# Reading a nanobody interface with SpoVG

The target was SpoVG, a DNA-binding regulator of cell septation from Eubacteriales.

Target sequence: MQITRVKVRLIPDKPRLKGLSSITLDGDLTINDIKIIQSDGRFFAEFPKHQFAKKNHLEYIVPLNPKTRHMIEGAILQEYWRAITKERDAAIHAG

Starting nanobody: QVQLQESGGGLVQAGGSLRLSCAASGSIYSIAVMGWYRQAPGKEREFVATITSGGRINYADSVKGRFTISRDNAKNTVYLQMNSLKPEDTAVYYCAVLAKVSPGSHRYEAYWGQGTQVTVSS

Computed backbone of the complex, before any changes:
């Protein structure tokens, strides 16, 4: 399974939600509305969830293993990092 | 806690080549993205290249065809082969990673190196 397209749209003026993304798998299936979340300098992708399932926040789309989740998250965050440099939203900390 | 050790910078004439290396060490569970950014004097830090653990690569348009990024997942090391260097490539080059430090988290943190100077003389 290969990611054939990654798109990121930056969302300004939100404390945690930094963008929305979509991925295309094998040129055959697109998953939309994958959220890019930043909290305290930490980043992760959040797959679409059932909004009204209060207890478990069940995802509509579930990566079936850690390798698949890591591959998808890596591609999304890679594109996010590239996009924020273009938008001059780079609060880059010199280490 | 992740530490980044950069090497390979220096002075080179236009048209020349350099190879940058950056090794990540410390408390590392996984590294989703490794890459390079650069900052010339008086300019904003800009994206150069990134590579995922699965081998997905992004380049800035200004370096495509001249720079090659690679990584060794077993060594947690990223490389940047820079060919056909131009004076406008002169900058401090920063290694950057998005890494998890524990298996129980889905969260990545950004870590940055201290930078290595690349100077391209005409």
């Amino acid at each position: 399974m290969q990611i054939t397209r990654v798109k990121v749209r930056l969302i300004p003026d939100k404390p945690r939600l930094k963008g929305l993304s979509s991925i295309t798998l094998d040129g055959d299936l697109t998953i939309n509305d994958i959220k890019i979340i930043q909290s305290d300098g930490r980043f992760f992708a959040e797959f679409p969830k059932h909004q009204f399932a209060k207890k478990n926040h069940l995802e509509y789309i579930v990566p079936l293993n850690p390798k698949t989740r890591h591959m998808i998250e890596g591609a999304i965050l890679q594109e996010y990092w590239r996009a924020i440099t273009k938008e001059r939203d780079a609060a880059i900390h010199a280490g | 806690q992740v530490q980044l050790q950069e090497s390979g910078g220096g002075l080179v004439q236009a048209g020349g080549s350099l190879r940058l290396s950056c090794a990540a060490s410390g408390s590392i569970y996984s590294i989703a993205v490794m890459g390079w950014y650069r900052q010339a004097p008086g300019k904003e830090r800009e994206f150069v290249a990134t590579i995922t653990s699965g081998g997905r690569i992004n380049y800035a348009d200004s370096v495509k065809g001249r720079f090659t990024i690679s990584r060794d997942n077993a060594k947690n090391t990223v490389y940047l082969q820079m060919n056909s260097l131009k004076p406008e490539d002169t900058a401090v080059y920063y290694c950057a990673v998005l890494a998890k430090v524990s298996p129980g988290s889905h969260r990545y943190e950004a870590y940055w190196g201290q930078g290595t100077q690349v100077t391209v003389s005409s």

The site centred on a target helix running from about Arg69 to Arg82, with a neighbouring strand that carried Arg42, Phe43 and Phe44. The nanobody's CDR2 loop gathered around the target's Gln78, CDR3 reached from Trp81 across to the strand, and framework residues covered the end of the helix. Nanobody residues are numbered sequentially along the chain.

All structures, and all verdicts on whether a mutation helped, hurt or left binding alone, came from computation and were not measured.

## CDR2 and CDR3 along the helix and strand

Step 1 changed the binder's Asn58 to Leu in CDR2, and the variant scored above the starting design. Asparagine had rested against the target's Gln78 alone, whereas leucine also reached Glu79 and Arg82. These polar residues have hydrocarbon stems, which probably offered leucine a surface to cover. Nearby, the binder's Arg56 traded a hydrogen bond to the target's Ile3 backbone for one to Gln78. Leu58 was carried forward in the running best.

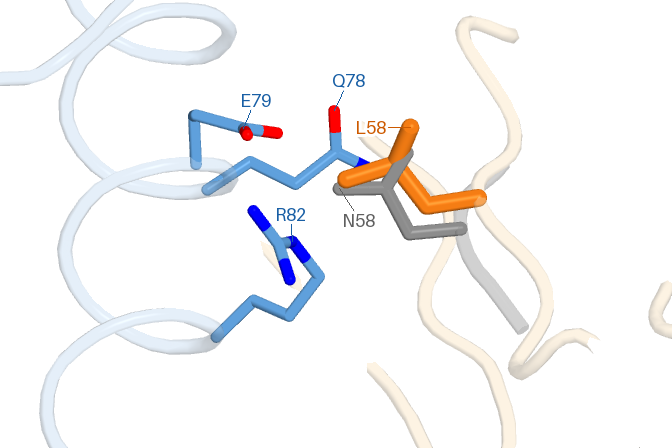
Asn58 to Leu, with the old side chain in gray, the new one in orange, and the target's Gln78, Glu79 and Arg82 in blue. Each close-up shows one of several predicted models, with close polar atoms joined by dashes; only those that persist from model to model count as bonds in the text.

Step 2 combined Arg107 to Lys with Tyr108 to Asp in CDR3 and scored far below the running best. Arg107 had lain against the target's Arg42 and Phe44, while Tyr108 had paired its backbone with that of Phe43 and covered Glu73 and Leu77. The variant could not be placed reliably on the target. An aspartate near acidic Glu73 and hydrophobic Leu77 was a plausible cause, although the two mutations were not separated.

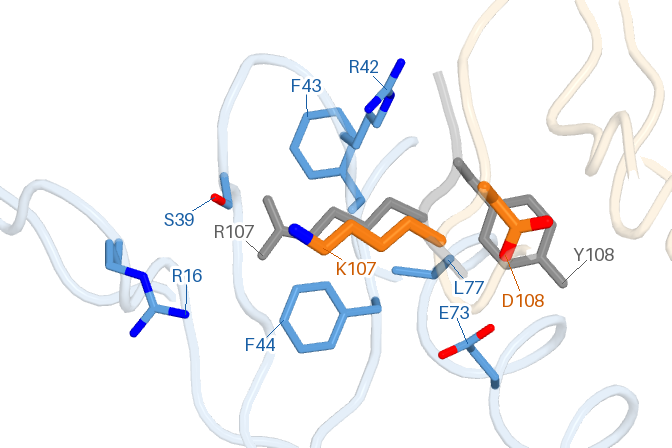
Arg107 to Lys and Tyr108 to Asp, with target residues including Arg42, Phe43, Phe44, Glu73 and Leu77.

In step 3, Val97 to Trp in CDR3 scored about level with the running best. Both side chains only grazed the target's Trp81, so the extra bulk apparently found little to do. A hydrogen bond appeared between the binder's Tyr108 and the target's His70 without evident benefit, and Val97 stayed.

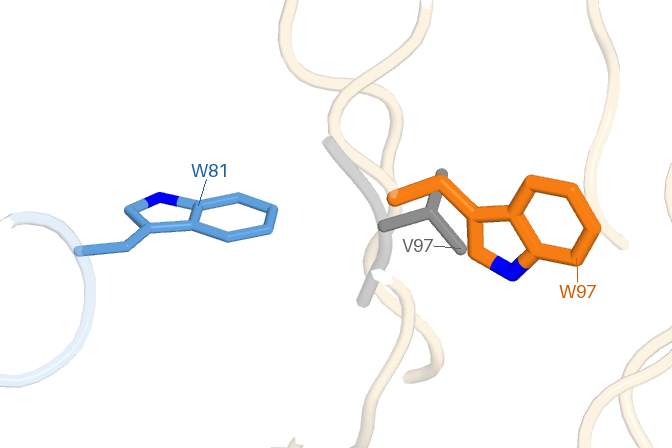
Val97 to Trp beside the target's Trp81.

Val33 to Ser in CDR1 and Ile51 to Asn in CDR2 made up step 4, which scored far below the running best. Val33 had packed against the target's Gln78 and Trp81, whereas Ile51 had hardly reached Gln78. No dependable model of the complex emerged. Both mutations replaced hydrophobic side chains with polar ones, which may have cost packing at the interface or within the nanobody.

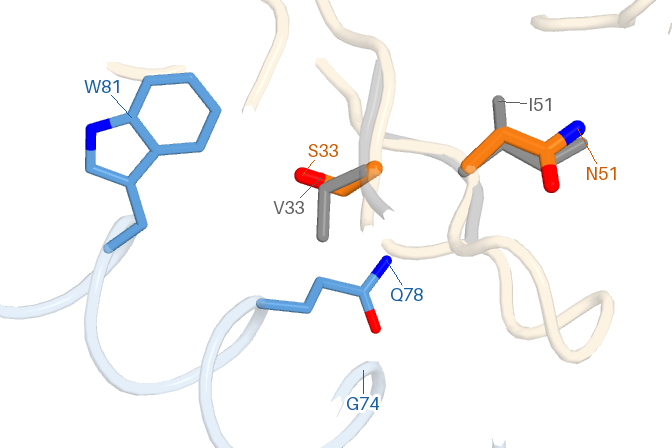
Val33 to Ser and Ile51 to Asn, overlaid on the earlier pose with the target's Gly74, Gln78 and Trp81.

Step 5, Thr52 to Val in CDR2, scored below the running best. Valine kept threonine's contact with the target's Gln78, so the contacts did not explain the drop. Because the two side chains are nearly the same shape, the hydroxyl may have mattered for solvation or loop conformation.

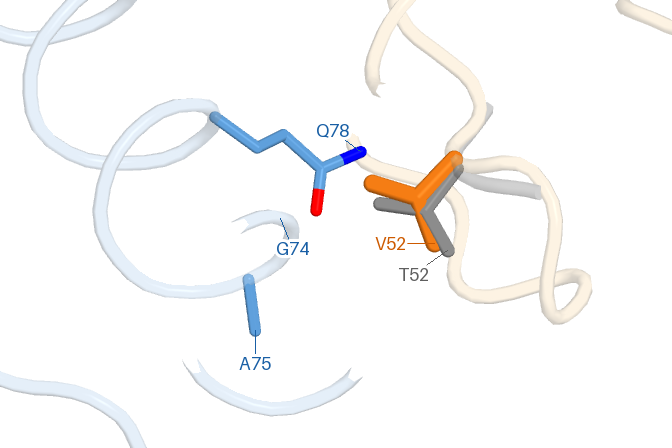
Thr52 to Val near the target's Gly74, Ala75 and Gln78.

With Tyr108 to Arg in step 6, the design scored below the running best. Arginine preserved the backbone hydrogen bond to the target's Phe43 and the contact with Leu77, and it formed a salt bridge with Glu73. Charged groups pay a price for shedding water, and this ion pair probably failed to make up for the lost aromatic ring.

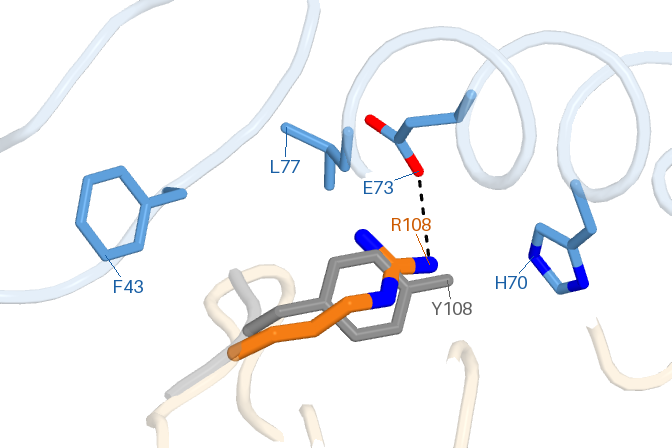
Tyr108 to Arg among the target's Phe43, His70, Glu73 and Leu77.

## CDR3 at the target's Trp81 and His70

Step 7 changed Ala96 to Phe at the base of CDR3 and scored above the running best. Alanine had already touched the target's Trp81, but a phenyl ring presumably covered more of the indole. The binder's Tyr37 gained a hydrogen bond to the Trp81 backbone, and its Tyr108 now touched and hydrogen bonded to the target's His70, although its Val33 lost contact with Trp81. Phe96 joined Leu58 in the running best.

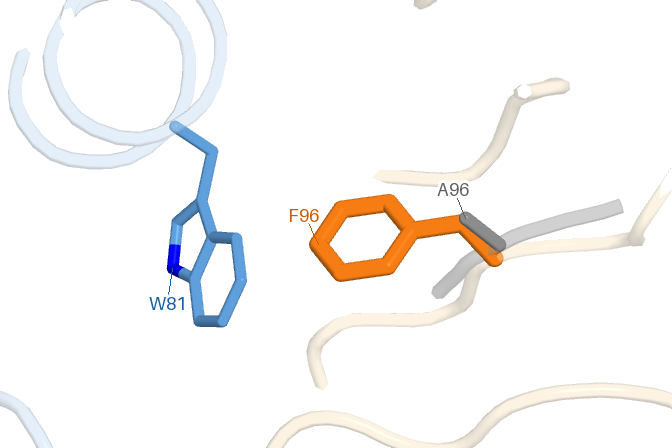
Ala96 to Phe beside the target's Trp81.

Tyr108 to Phe, in step 8, made no appreciable difference. Removing the hydroxyl removed the hydrogen bond to the target's His70, while the backbone pairing with Phe43 and the packing against His70, Glu73 and Leu77 survived. Together with the aspartate and arginine variants, this suggested that the ring mattered more than its hydroxyl. Tyrosine was retained.

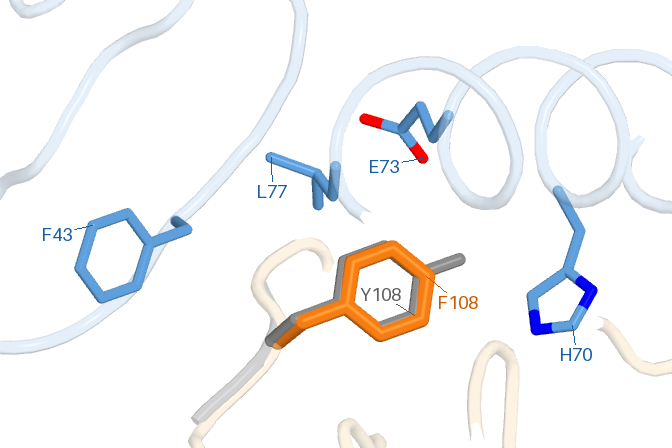
Tyr108 to Phe among the target's Phe43, His70, Glu73 and Leu77.

## CDR2 around the target's Gln78

Step 9 changed Thr50 to Tyr, and the result scored far below the running best. Threonine had held the target's Gln78 through backbone and side-chain hydrogen bonding. With tyrosine, the nanobody had no convincing placement, probably because so large a ring could not fit where a short polar residue had approached the helix closely.

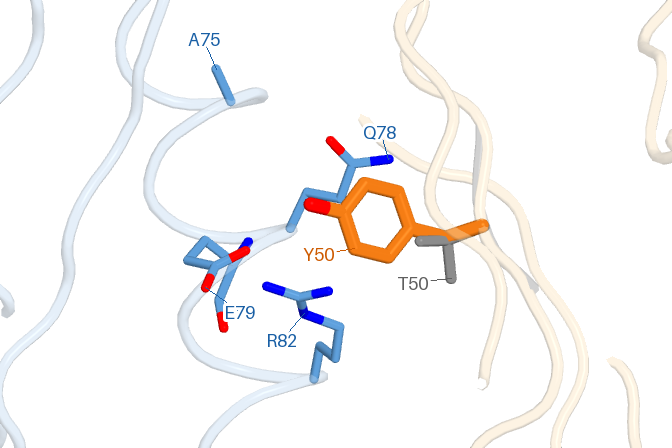
Thr50 to Tyr, overlaid on the earlier pose with the target's Ala75, Gln78, Glu79 and Arg82.

Next door, Ile51 to His in step 10 scored on a par with the running best and was not adopted. Histidine, like isoleucine, merely brushed the target's Gln78, and added packing between the binder's Thr50 and Gln78 brought no clear gain.

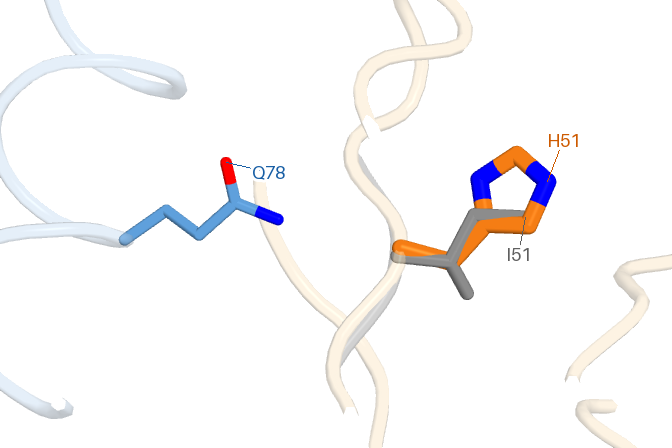
Ile51 to His near the target's Gln78.

Step 11 tried Ile51 to Asp, which also scored about level. Contact with the target's Gln78 remained marginal, and the binder's Leu58 slipped off the target's Arg82. Isoleucine stayed. Since position 51 accepted even a charge, Val33 to Ser became the likelier source of the drop in step 4, though it was never tested alone.

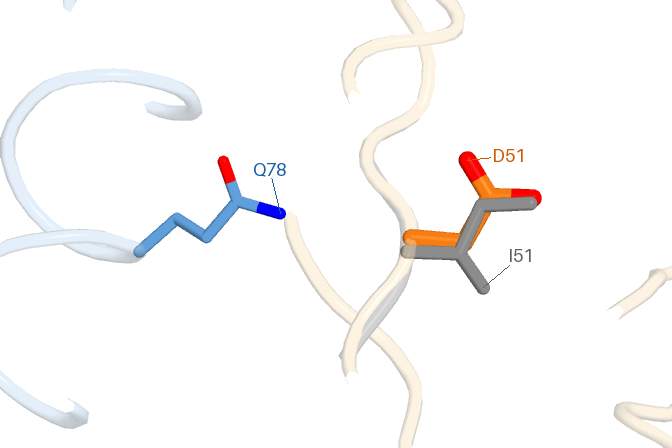
Ile51 to Asp near the target's Gln78.

## The loops at the first turns of the helix

Step 12 paired Ser30 to Leu with Ala32 to Leu in CDR1 and scored far above the running best. The small original residues had only skimmed the helix. Leu30 now lay against the target's His70, and Leu32 spread over His70, Glu73, Gly74 and Leu77. Glycine leaves a hollow on a helix surface, and filling it plausibly helped, but the gain belonged to the pair. The binder's Thr52 also reached Gly74, while its Tyr108 released His70. Both leucines were carried forward.

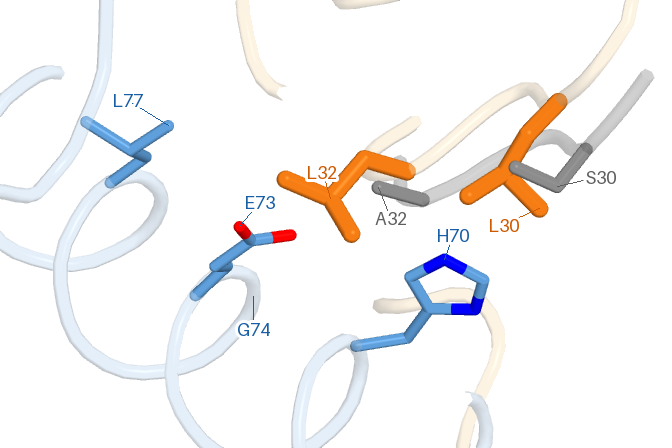
Ser30 to Leu and Ala32 to Leu with the target's His70, Glu73, Gly74 and Leu77.

In step 13, Gly54 to Ala in CDR2 and His106 to Arg in CDR3 together scored about even with the running best. Alanine touched the target's Met71, where glycine had lacked a steady partner. His106 had leaned on the target's Arg69; arginine instead hydrogen bonded to the Ala45 backbone and formed a salt bridge with Glu73, but brought its positive charge close to Arg69. Attraction and repulsion may have cancelled, and neither mutation was kept.

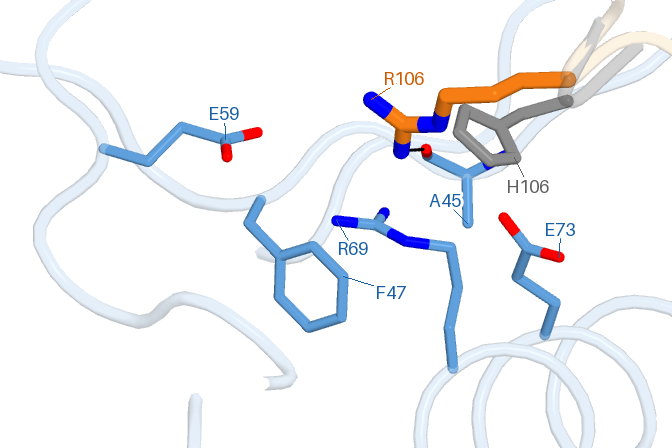
His106 to Arg with the target's Ala45, Phe47, Glu59, Arg69 and Glu73.

Thr52 to His in CDR2 and Leu98 to Val in CDR3 followed in step 14, scoring far below the running best. Histidine kept contact with the target's Gly74 but exchanged Gln78 for Ala75. The shorter valine scarcely reached Leu77 and Trp81, which Leu98 had covered, and the binder's Leu32 lost Leu77 as well. Crowding at position 52, thinner hydrophobic packing, or both could have been responsible.

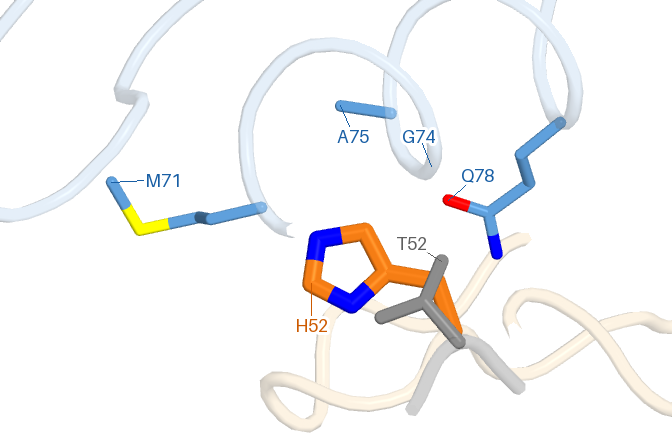
Thr52 to His with the target's Met71, Gly74, Ala75 and Gln78.

Step 15 changed only Thr52 to Lys and scored far below the running best. Threonine had sat against the target's Gly74 and Gln78, and no trustworthy arrangement was found for the lysine variant. Taken with the valine and histidine variants, this implied that the position preferred a side chain both small and polar.

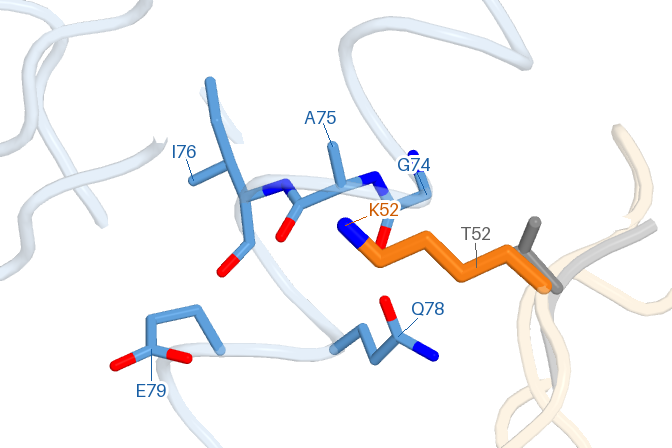
Thr52 to Lys, overlaid on the earlier pose with the target's Gly74, Ala75, Ile76, Gln78 and Glu79.

Step 16 combined Val33 to Ile in CDR1 with His106 to Arg and roughly matched the running best. Isoleucine kept the target's Gln78 and added Leu77, but the binder's Leu32 lost Leu77, so the contact seemed only to change hands. Arg106 this time formed a salt bridge with the target's Glu59, again near the like charge of Arg69. Neither mutation was adopted.

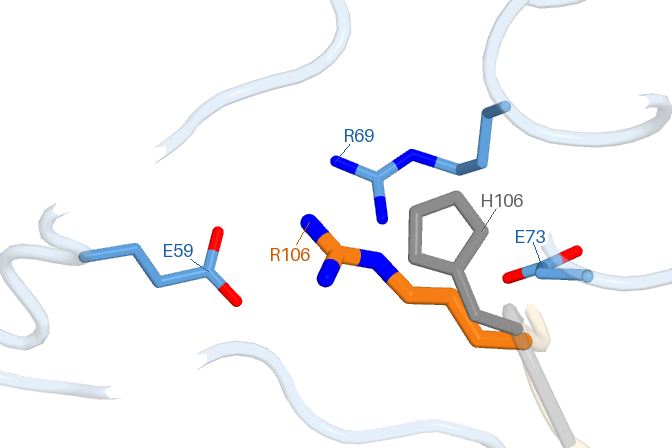
His106 to Arg with the target's Glu59, Arg69 and Glu73.

## The interface as a whole

The overall best was the design from step 12, which carried Ser30 to Leu, Ala32 to Leu, Asn58 to Leu and Ala96 to Phe. It scored far above the starting nanobody, and its interface was predicted with confidence.

Final sequence: QVQLQESGGGLVQAGGSLRLSCAASGSIYLILVMGWYRQAPGKEREFVATITSGGRILYADSVKGRFTISRDNAKNTVYLQMNSLKPEDTAVYYCFVLAKVSPGSHRYEAYWGQGTQVTVSS

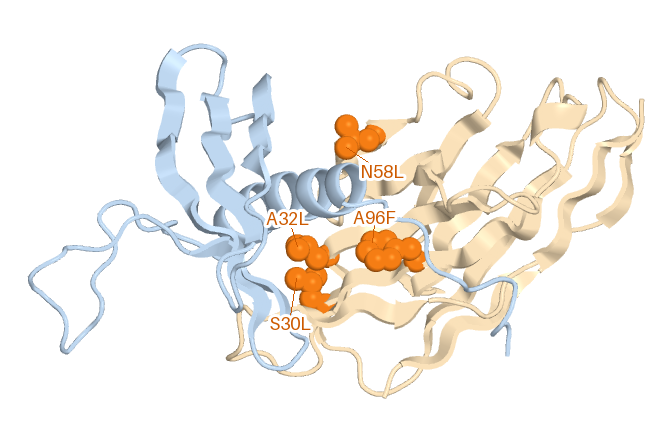
The final complex, with the target in pale blue, the binder in pale orange, and side chains that differ from the start as orange spheres.

The predictions favored hydrophobic coverage along the target helix. That meant leucines at binder positions 30 and 32 over the stretch from His70 to Leu77, leucine at 58 against Gln78 and Arg82, and phenylalanine at 96 against Trp81. They also favored an aromatic ring at binder position 108, where helix and strand met. Less directly, since these positions changed only in pairs, they supported keeping the binder's Leu98 and a valine or isoleucine at 33.

Close to the target's Gln78, the predictions favored leaving the binder's small, polar Thr50 and Thr52 in place. The substitutions tried at binder positions 51 and 97 offered nothing, and new salt bridges from 106 or 108 brought no predicted gain in binding. The changes to avoid were bulk at 50, a larger or purely hydrophobic side chain at 52, and a charge in place of the ring at 108.